# Designing a minibinder for a worm glutathione S-transferase

The target is the GST N-terminal domain of probable glutathione S-transferase 9 from Caenorhabditis elegans.

Target sequence: VSYKLIYFQSRGNGEIARQVFAFAGQEFIDERISKEQWAEIKNMTPFGQVPVLEVDGRQLAQSITIVRYLSKQFGISG

Starting binder: MLSPEELLEEMQAILDSNLSDEEIKDKLFEIFKELLEVIPLSFDDSKGLHEDIIPNLIRMFYEQQEKGMSVAEFFKEKAEQVKTQYELLNQ

A model of the two together, with the target as the first chain:
Amino acid sequence: VSYKLIYFQSRGNGEIARQVFAFAGQEFIDERISKEQWAEIKNMTPFGQVPVLEVDGRQLAQSITIVRYLSKQFGISG
Amino acid sequence: MLSPEELLEEMQAILDSNLSDEEIKDKLFEIFKELLEVIPLSFDDSKGLHEDIIPNLIRMFYEQQEKGMSVAEFFKEKAEQVKTQYELLNQ
């Protein structure tokens, strides 16, 4: 399964997902976009927001939703 | 309350109807409000760490219409994206 996380360089709402990947030891594409790149893709994202996780090219939006998804996939329960 | 599957079917029926673009837009935004209540999406509270999805979708709709995207094209894309979101969450 191919994972790509799309978010800004800053830690913000994307950082928890990055930490889940790191905890699980799961490789992923950490795509850190600029404001200029965001302006180009914003209207293609589900809700005009980042972070967005791509799972084999399928987009999952909303930061906490992404974290819940990854936690379930990697067997990390709260 | 309608299931996410039933709501997605209703969206498709409206998209396939003979209703005006304005009527389609109004009906589909109401269905999106309902859909967002039944899919486990997260929202930040009033502390300002996130955007409300519905106002953002409304802004995206007008921006995309300005660029020539039809009402039907916009909502077909959003329906597919929400369906994908729902399917991923229910695997």

All structures and outcomes here come from comparing computed predictions, and none was measured.

## Trial 1

What does F43L+L88P+L89N do to the starting binder?

Prediction: Binding is greatly reduced, and no reliable complex emerges. In binder helix 4, Leu88 lies against target Val55, Arg58, Leu60 and Tyr69, and Leu89 against Leu60 and Thr65. A helix-breaking proline and a polar asparagine probably suit this largely nonpolar patch poorly. Binder Phe43 only grazes the target.

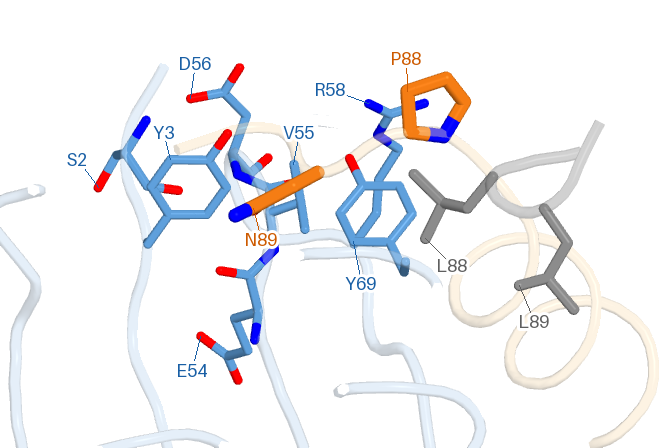
L88P+L89N near target Val55, Arg58 and Tyr69, with old side chains gray, new ones orange and target residues blue. Only one of the repeated predictions is pictured each time, with dashes for its possible hydrogen bonds; the text goes by what most predictions agree on, which may be fewer bonds.

## Trial 2

How does N56V+M60H+K78N fare?

Prediction: Binding is sharply reduced, leaving the binder's placement uncertain. Binder Asn56 and Lys78 hydrogen-bond to the backbone of the target's Thr45–Phe47 loop, while Met60 covers target Asn43, Phe47 and Gly48. Valine has no side-chain hydrogen bond to offer, histidine is more polar than methionine, and asparagine lacks lysine's reach. Any could contribute.

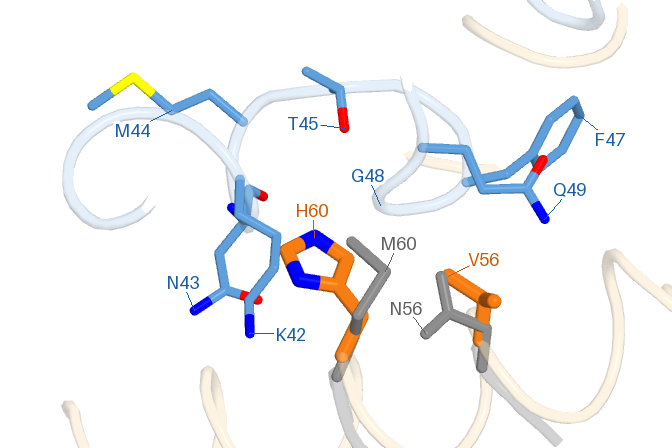
M60H+N56V beside target Asn43, Phe47 and Gly48.

## Trial 3

What follows from D44H+E51G+Q64L+K78D?

Prediction: Binding is again much reduced, with no dependable model of the complex. Binder Asp44 and Glu51 have no lasting contacts here, but Gln64 hydrogen-bonds to target Asn43, which leucine cannot do. Aspartate is also a poor substitute for binder Lys78 as a donor to backbone carbonyls.

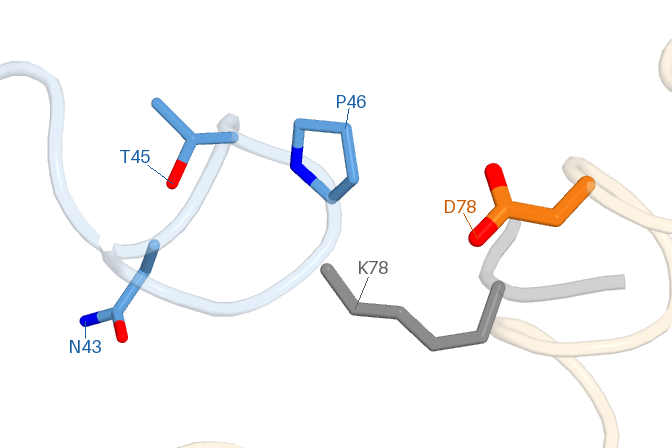
K78D near target Thr45 and Pro46.

## Trial 4

What happens with Q85H alone, in helix 4?

Prediction: Binding is improved, and this variant becomes the parent sequence. Binder Gln85 touches target Leu60 and hydrogen-bonds to the Ala61 backbone. Histidine keeps both interactions and also settles against Pro46, Phe47 and Ala61. Its flat ring appears to fill the space between the target's loop and strand while still supplying a polar atom.

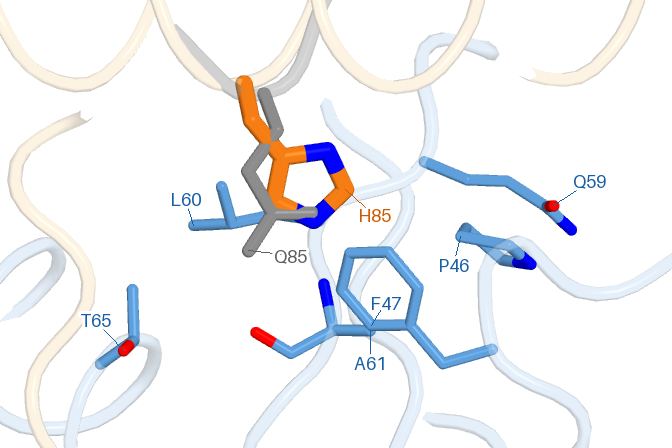
Q85H among target Pro46, Phe47, Leu60 and Ala61.

## Trial 5

Where does M11Y+N56E+V82A+H85E take the new parent sequence?

Prediction: Binding is strongly reduced, and the docking becomes unreliable. The binder loses its His85 ring and shrinks Val82, both of which touch target Phe47. Glutamate at 56 also cannot donate a hydrogen bond as asparagine can. Binder Met11, in helix 1, makes no regular contact.

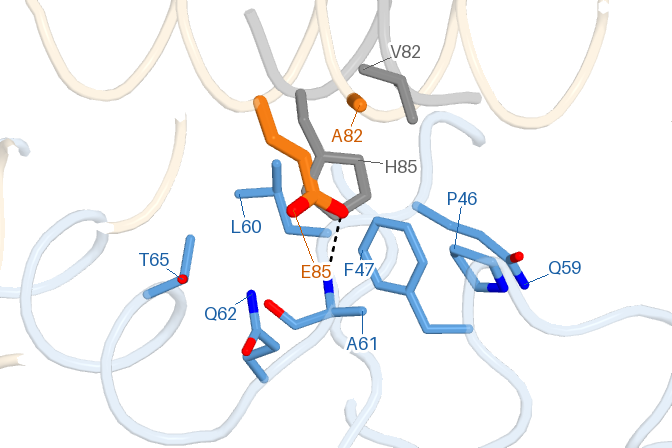
H85E+V82A near target Pro46, Phe47 and Leu60.

## Trial 6

What is the effect of L41K+K67Y+Q81E?

Prediction: Binding is heavily reduced, with no clear bound arrangement. Binder Leu41 rests against target Phe47, where a charged lysine may be unwelcome. Binder Gln81 hydrogen-bonds to the target Met44 backbone, and glutamate lacks its amide donor. Binder Lys67 only brushes target Asn43.

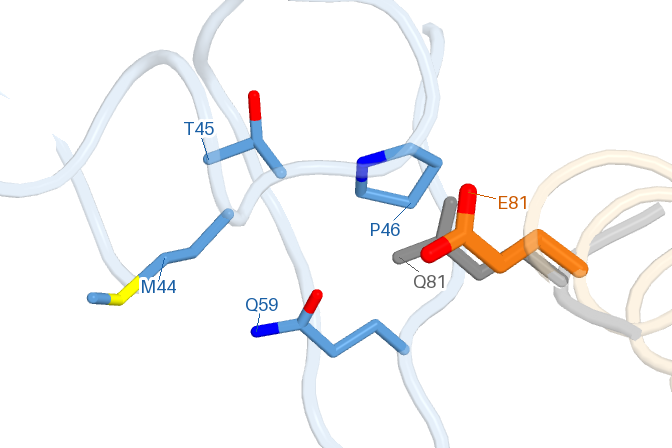
Q81E near target Met44, Thr45 and Pro46.

## Trial 7

What if Q81E comes with different partners, as K25D+F43Y+Q81E?

Prediction: Binding is reduced, though less severely. Binder Glu81 still touches target Pro46 but loses the bond to the Met44 backbone, as expected if that site needs a donor. Binder Tyr43 gives up phenylalanine's faint contacts with target Gln62 and Ile64, and position 25 stays off the interface. The cost cannot be assigned to one change.

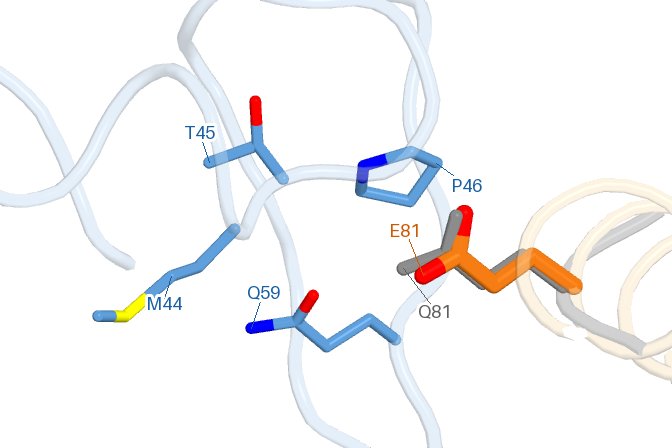
Q81E beside target Met44, Pro46 and Gln59.

## Trial 8

How does the binder respond to N56V+M60I+L88Y+L89V?

Prediction: A large reduction in binding leaves the complex poorly defined. Binder position 56 again loses its hydrogen-bonding group. The other replacements remain largely hydrophobic but differ in shape: tyrosine is bulkier, while isoleucine and valine branch close to the backbone. Hydrophobicity alone may not suffice against target Phe47, Leu60 and Tyr69.

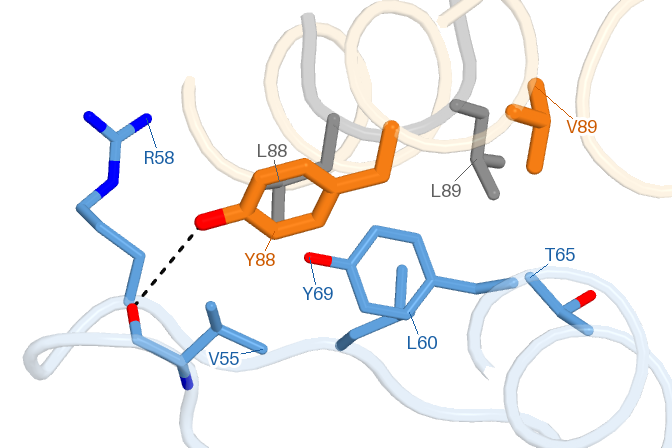
L88Y+L89V facing target Arg58, Leu60, Thr65 and Tyr69.

## Trial 9

What comes of R59D+E77A+Q81M+L89F?

Prediction: Binding is reduced. Replacing binder Arg59 removes a like charge near target Lys42, but aspartate forms no lasting contact in return, and Ala77 makes none either. Binder Met81 touches target Thr45 and Pro46 without bonding to Met44, while Phe89 keeps target Tyr69 but loses Leu60 and Thr65. Binder Asn56 also loses its hydrogen bond. Together, these losses may outweigh any relief from repulsion.

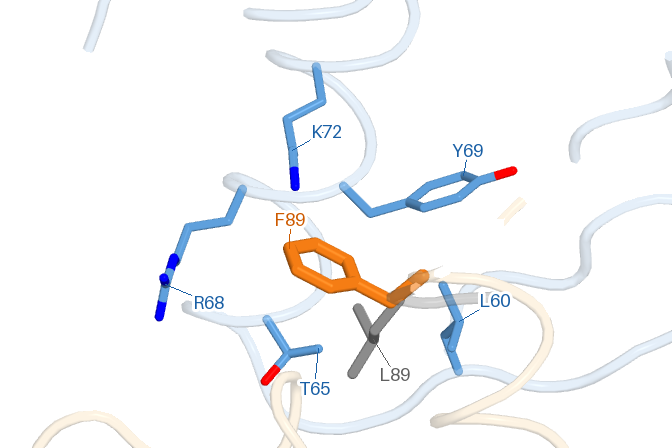
L89F near target Leu60, Thr65 and Tyr69.

## Trial 10

How does L41Q+I53K+H85D compare with the parent sequence?

Prediction: Binding is far reduced, and the binder finds no convincing position. Binder Leu41, Ile53 and His85 all contact target Phe47. Surrounding that aromatic ring with polar and charged replacements probably dismantles its hydrophobic cover.

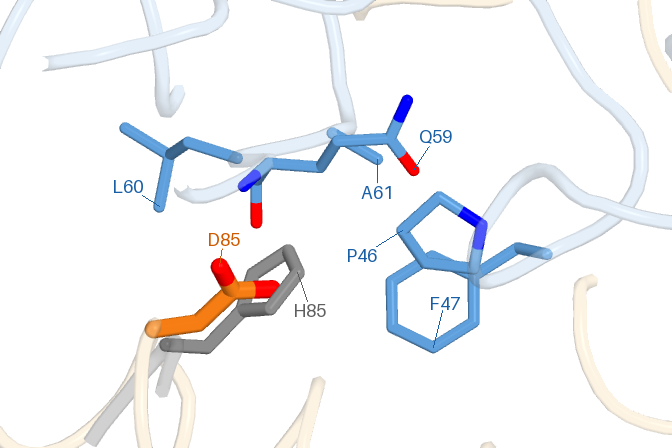
H85D near target Pro46, Phe47 and Ala61.

## Trial 11

What does H85E do by itself?

Prediction: This single change greatly reduces binding. Binder Glu85 retains target Leu60 and Ala61, including the backbone hydrogen bond, but loses Pro46 and Phe47. The binder shifts: Leu36 leaves target Phe47 and Ser42 leaves target Ile64 and Thr65, despite new contacts from binder Phe43 and Asn56. Since neutral glutamine also lacked the ring, an acid in this enclosed site may carry an additional cost.

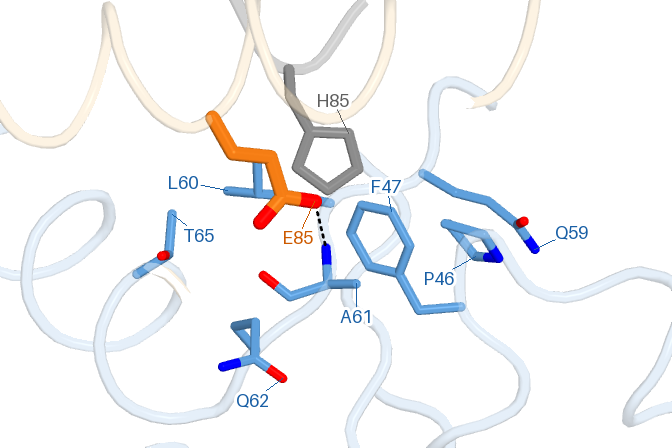
H85E among target Pro46, Phe47, Leu60 and Ala61.

## Trial 12

What results from L36I+S42N+E63D+K78I?

Prediction: Binding is steeply reduced, with no trustworthy placement. Binder Ser42 fits against target Ile64 and Arg68 and hydrogen-bonds to Thr65 and Arg68, so a larger asparagine may crowd it. Shortening binder Glu63 could break its bond to target Asn43, and Ile78 cannot make lysine's bonds. L36I also reshapes a contact with target Phe47.

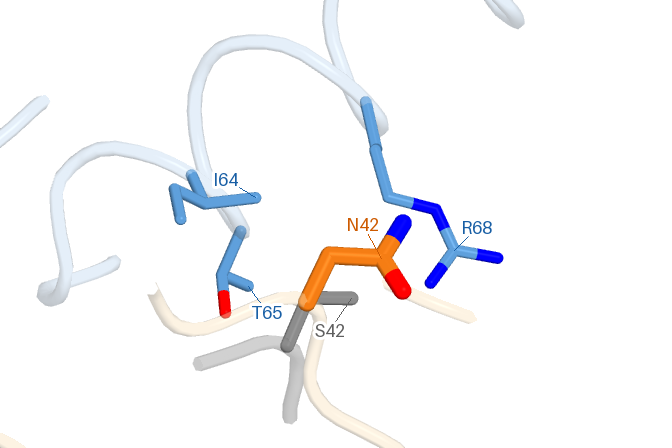
S42N beside target Ile64, Thr65 and Arg68.

## Trial 13

What does N56H+Q81G+L88N bring?

Prediction: Binding is greatly reduced, and the complex is unresolved. Glycine removes the binder side chain that reaches target Met44 and Pro46, and may loosen helix 4. Asparagine brings polarity to the patch around target Leu60 and Tyr69. Histidine at binder position 56 can hydrogen-bond, but perhaps not with asparagine's geometry.

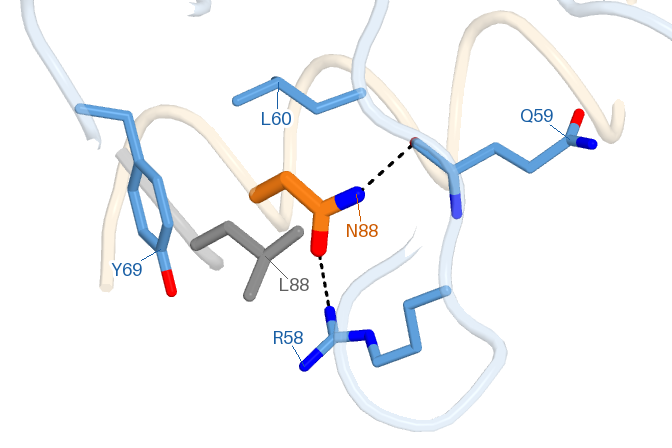
L88N facing target Arg58, Leu60 and Tyr69.

## Trial 14

How does helix 4 take K78E+V82L+T84E+H85K?

Prediction: Binding is much reduced, and no docking is well supported. Binder position 78 loses its donor to the target backbone, and a flexible, charged lysine replaces the ring at 85. Binder Leu82 adds bulk near target Phe47. Glu84 might pair with target Arg58, but any such benefit is hidden in this combination.

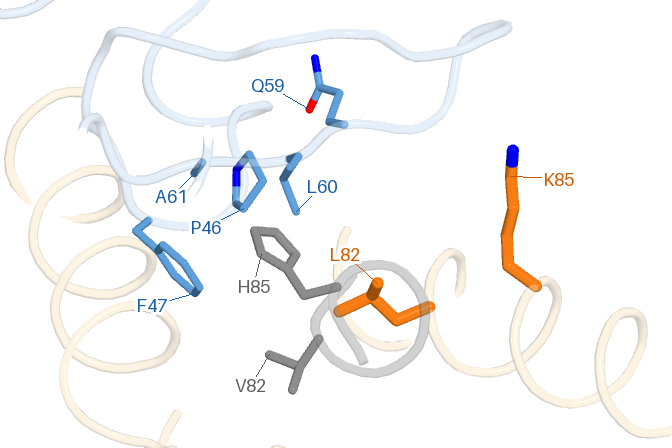
H85K+V82L near target Pro46, Phe47 and Leu60.

## Trial 15

What is the outcome of F43W+L57I+T84I?

Prediction: Binding is improved, and all three changes enter the parent sequence. Binder Trp43 lies against target Gln62, and Ile57 against target Phe47, where their predecessors made only glancing contact. Binder Ile84 stays against target Arg58, whose long aliphatic stem can suit a nonpolar neighbor. Fuller packing plausibly explains the gain, which comes even though binder Asn56 loses its bond to the target Phe47 backbone.

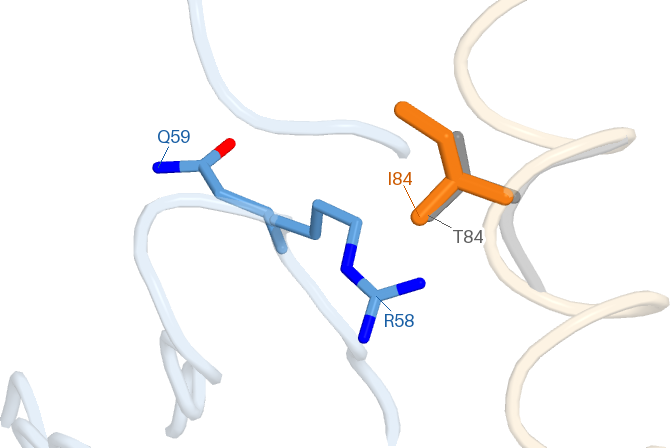
T84I beside target Arg58 and Gln59.

## Trial 16

What happens on adding D52E+I53V+F75M+Q81K?

Prediction: Binding is improved, making this the parent sequence. Binder Lys81 keeps the target Met44 backbone bond and Pro46 contact, adding contact with Thr45 and a hydrogen bond to Gln59. Unlike glutamate, methionine or glycine, it offers a side-chain donor. The longer binder Glu52 keeps its bond to target Gln49 and now also lies against it.

Binder Val53 retains target Phe47 but releases Gln62, which binder Asp44 now engages. Binder Trp43 reaches target Phe47 as Met60 leaves it, and Met75 stays off the interface. No one change can take the credit.

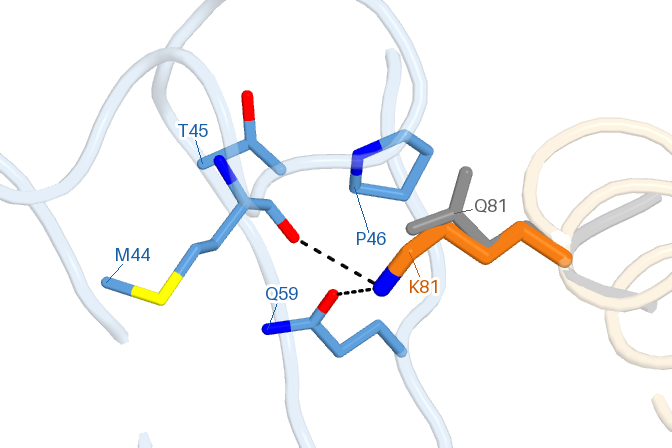
Q81K near target Met44, Thr45, Pro46 and Gln59.

## Trial 17

How does L36I+D44A+K47F+N56Q perform?

Prediction: Binding is sharply reduced, with no reliable bound structure. Binder Asp44 now hydrogen-bonds along target Gln62, Ser63 and Ile64, and alanine removes its carboxylate. Binder Lys47 bonds to target Gln49 and Gln62 through its backbone, so phenylalanine might interfere indirectly. Binder Asn56, bonded in this parent to the target Phe47 and Gly48 backbone, grows longer, and L36I again alters the cover over Phe47.

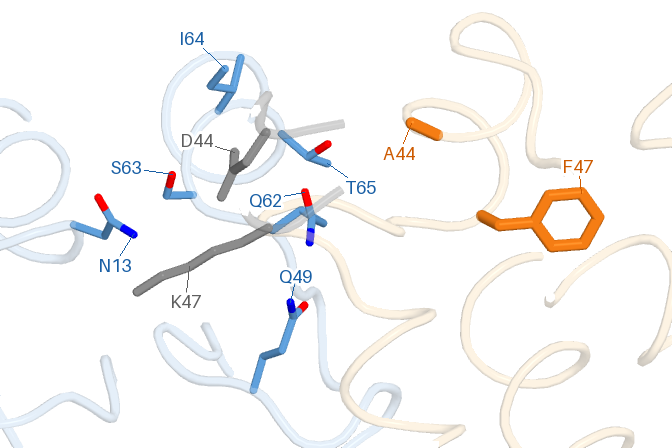
D44A+K47F near target Gln49, Gln62, Ser63 and Ile64.

## Trial 18

What does the single loop change P40M do?

Prediction: Binding is greatly reduced. Binder Pro40 has no lasting target contact, whereas methionine reaches target Gln62. Binder Trp43 gains target Arg68 and Met60 regains Phe47, but Leu41 loses target Phe47 and Thr65, and Ser42 loses Ile64. Proline's rigidity probably holds this loop in a shape that places its neighbors well.

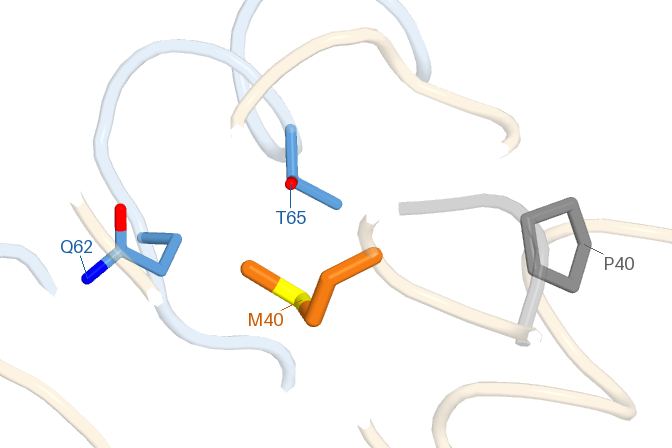
P40M near target Gln62 and Thr65.

## The best design and what the target favors

The best design comes from trial 16 and carries F43W+D52E+I53V+L57I+F75M+Q81K+T84I+Q85H. Its predicted binding is greatly improved over the start, and its interface is modelled with confidence.

Final binder: MLSPEELLEEMQAILDSNLSDEEIKDKLFEIFKELLEVIPLSWDDSKGLHEEVIPNIIRMFYEQQEKGMSVAEFMKEKAEKVKIHYELLNQ

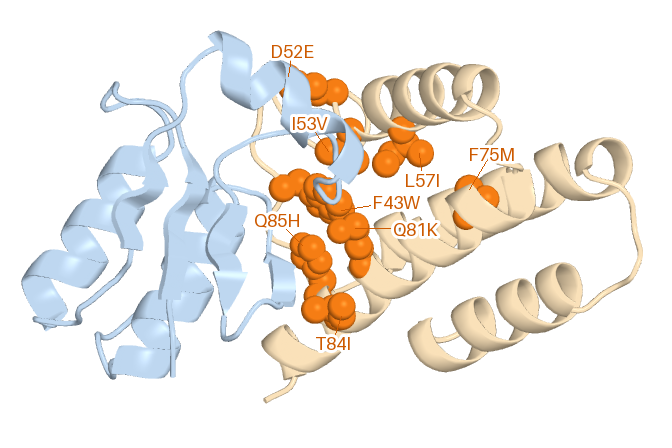
The final complex, with the target pale blue, the binder pale orange and side chains that differ from the start as orange spheres.

The predictions favor a nonpolar cover over target Phe47, supplied by binder Leu36, Leu41, Trp43, Val53 and Ile57. His85 has the most direct support, its ring joining target Pro46, Phe47 and Leu60 while hydrogen-bonding to the neighboring strand. Farther along, binder Ile84, Leu88 and Leu89 suit the surface formed by target Arg58, Leu60, Thr65 and Tyr69.

The backbone from target Met44 to Gly48 appears to want hydrogen-bond donors, here binder Asn56, Lys78 and Lys81. Binder Met60, Glu63 and Gln64 surround target Asn43, and Glu52 meets target Gln49. In the binder's loop, small polar Ser42 and Asp44 engage target Gln62 through Arg68, probably positioned by Pro40.

The clearest things to avoid are glutamate at binder position 85 and methionine at 40, each of which reduces predicted binding on its own. Changes tested only in combination also argue, less firmly, against acids at 78 and 81, polar replacements around target Phe47, and polar or differently shaped substitutes for the leucines at 88 and 89.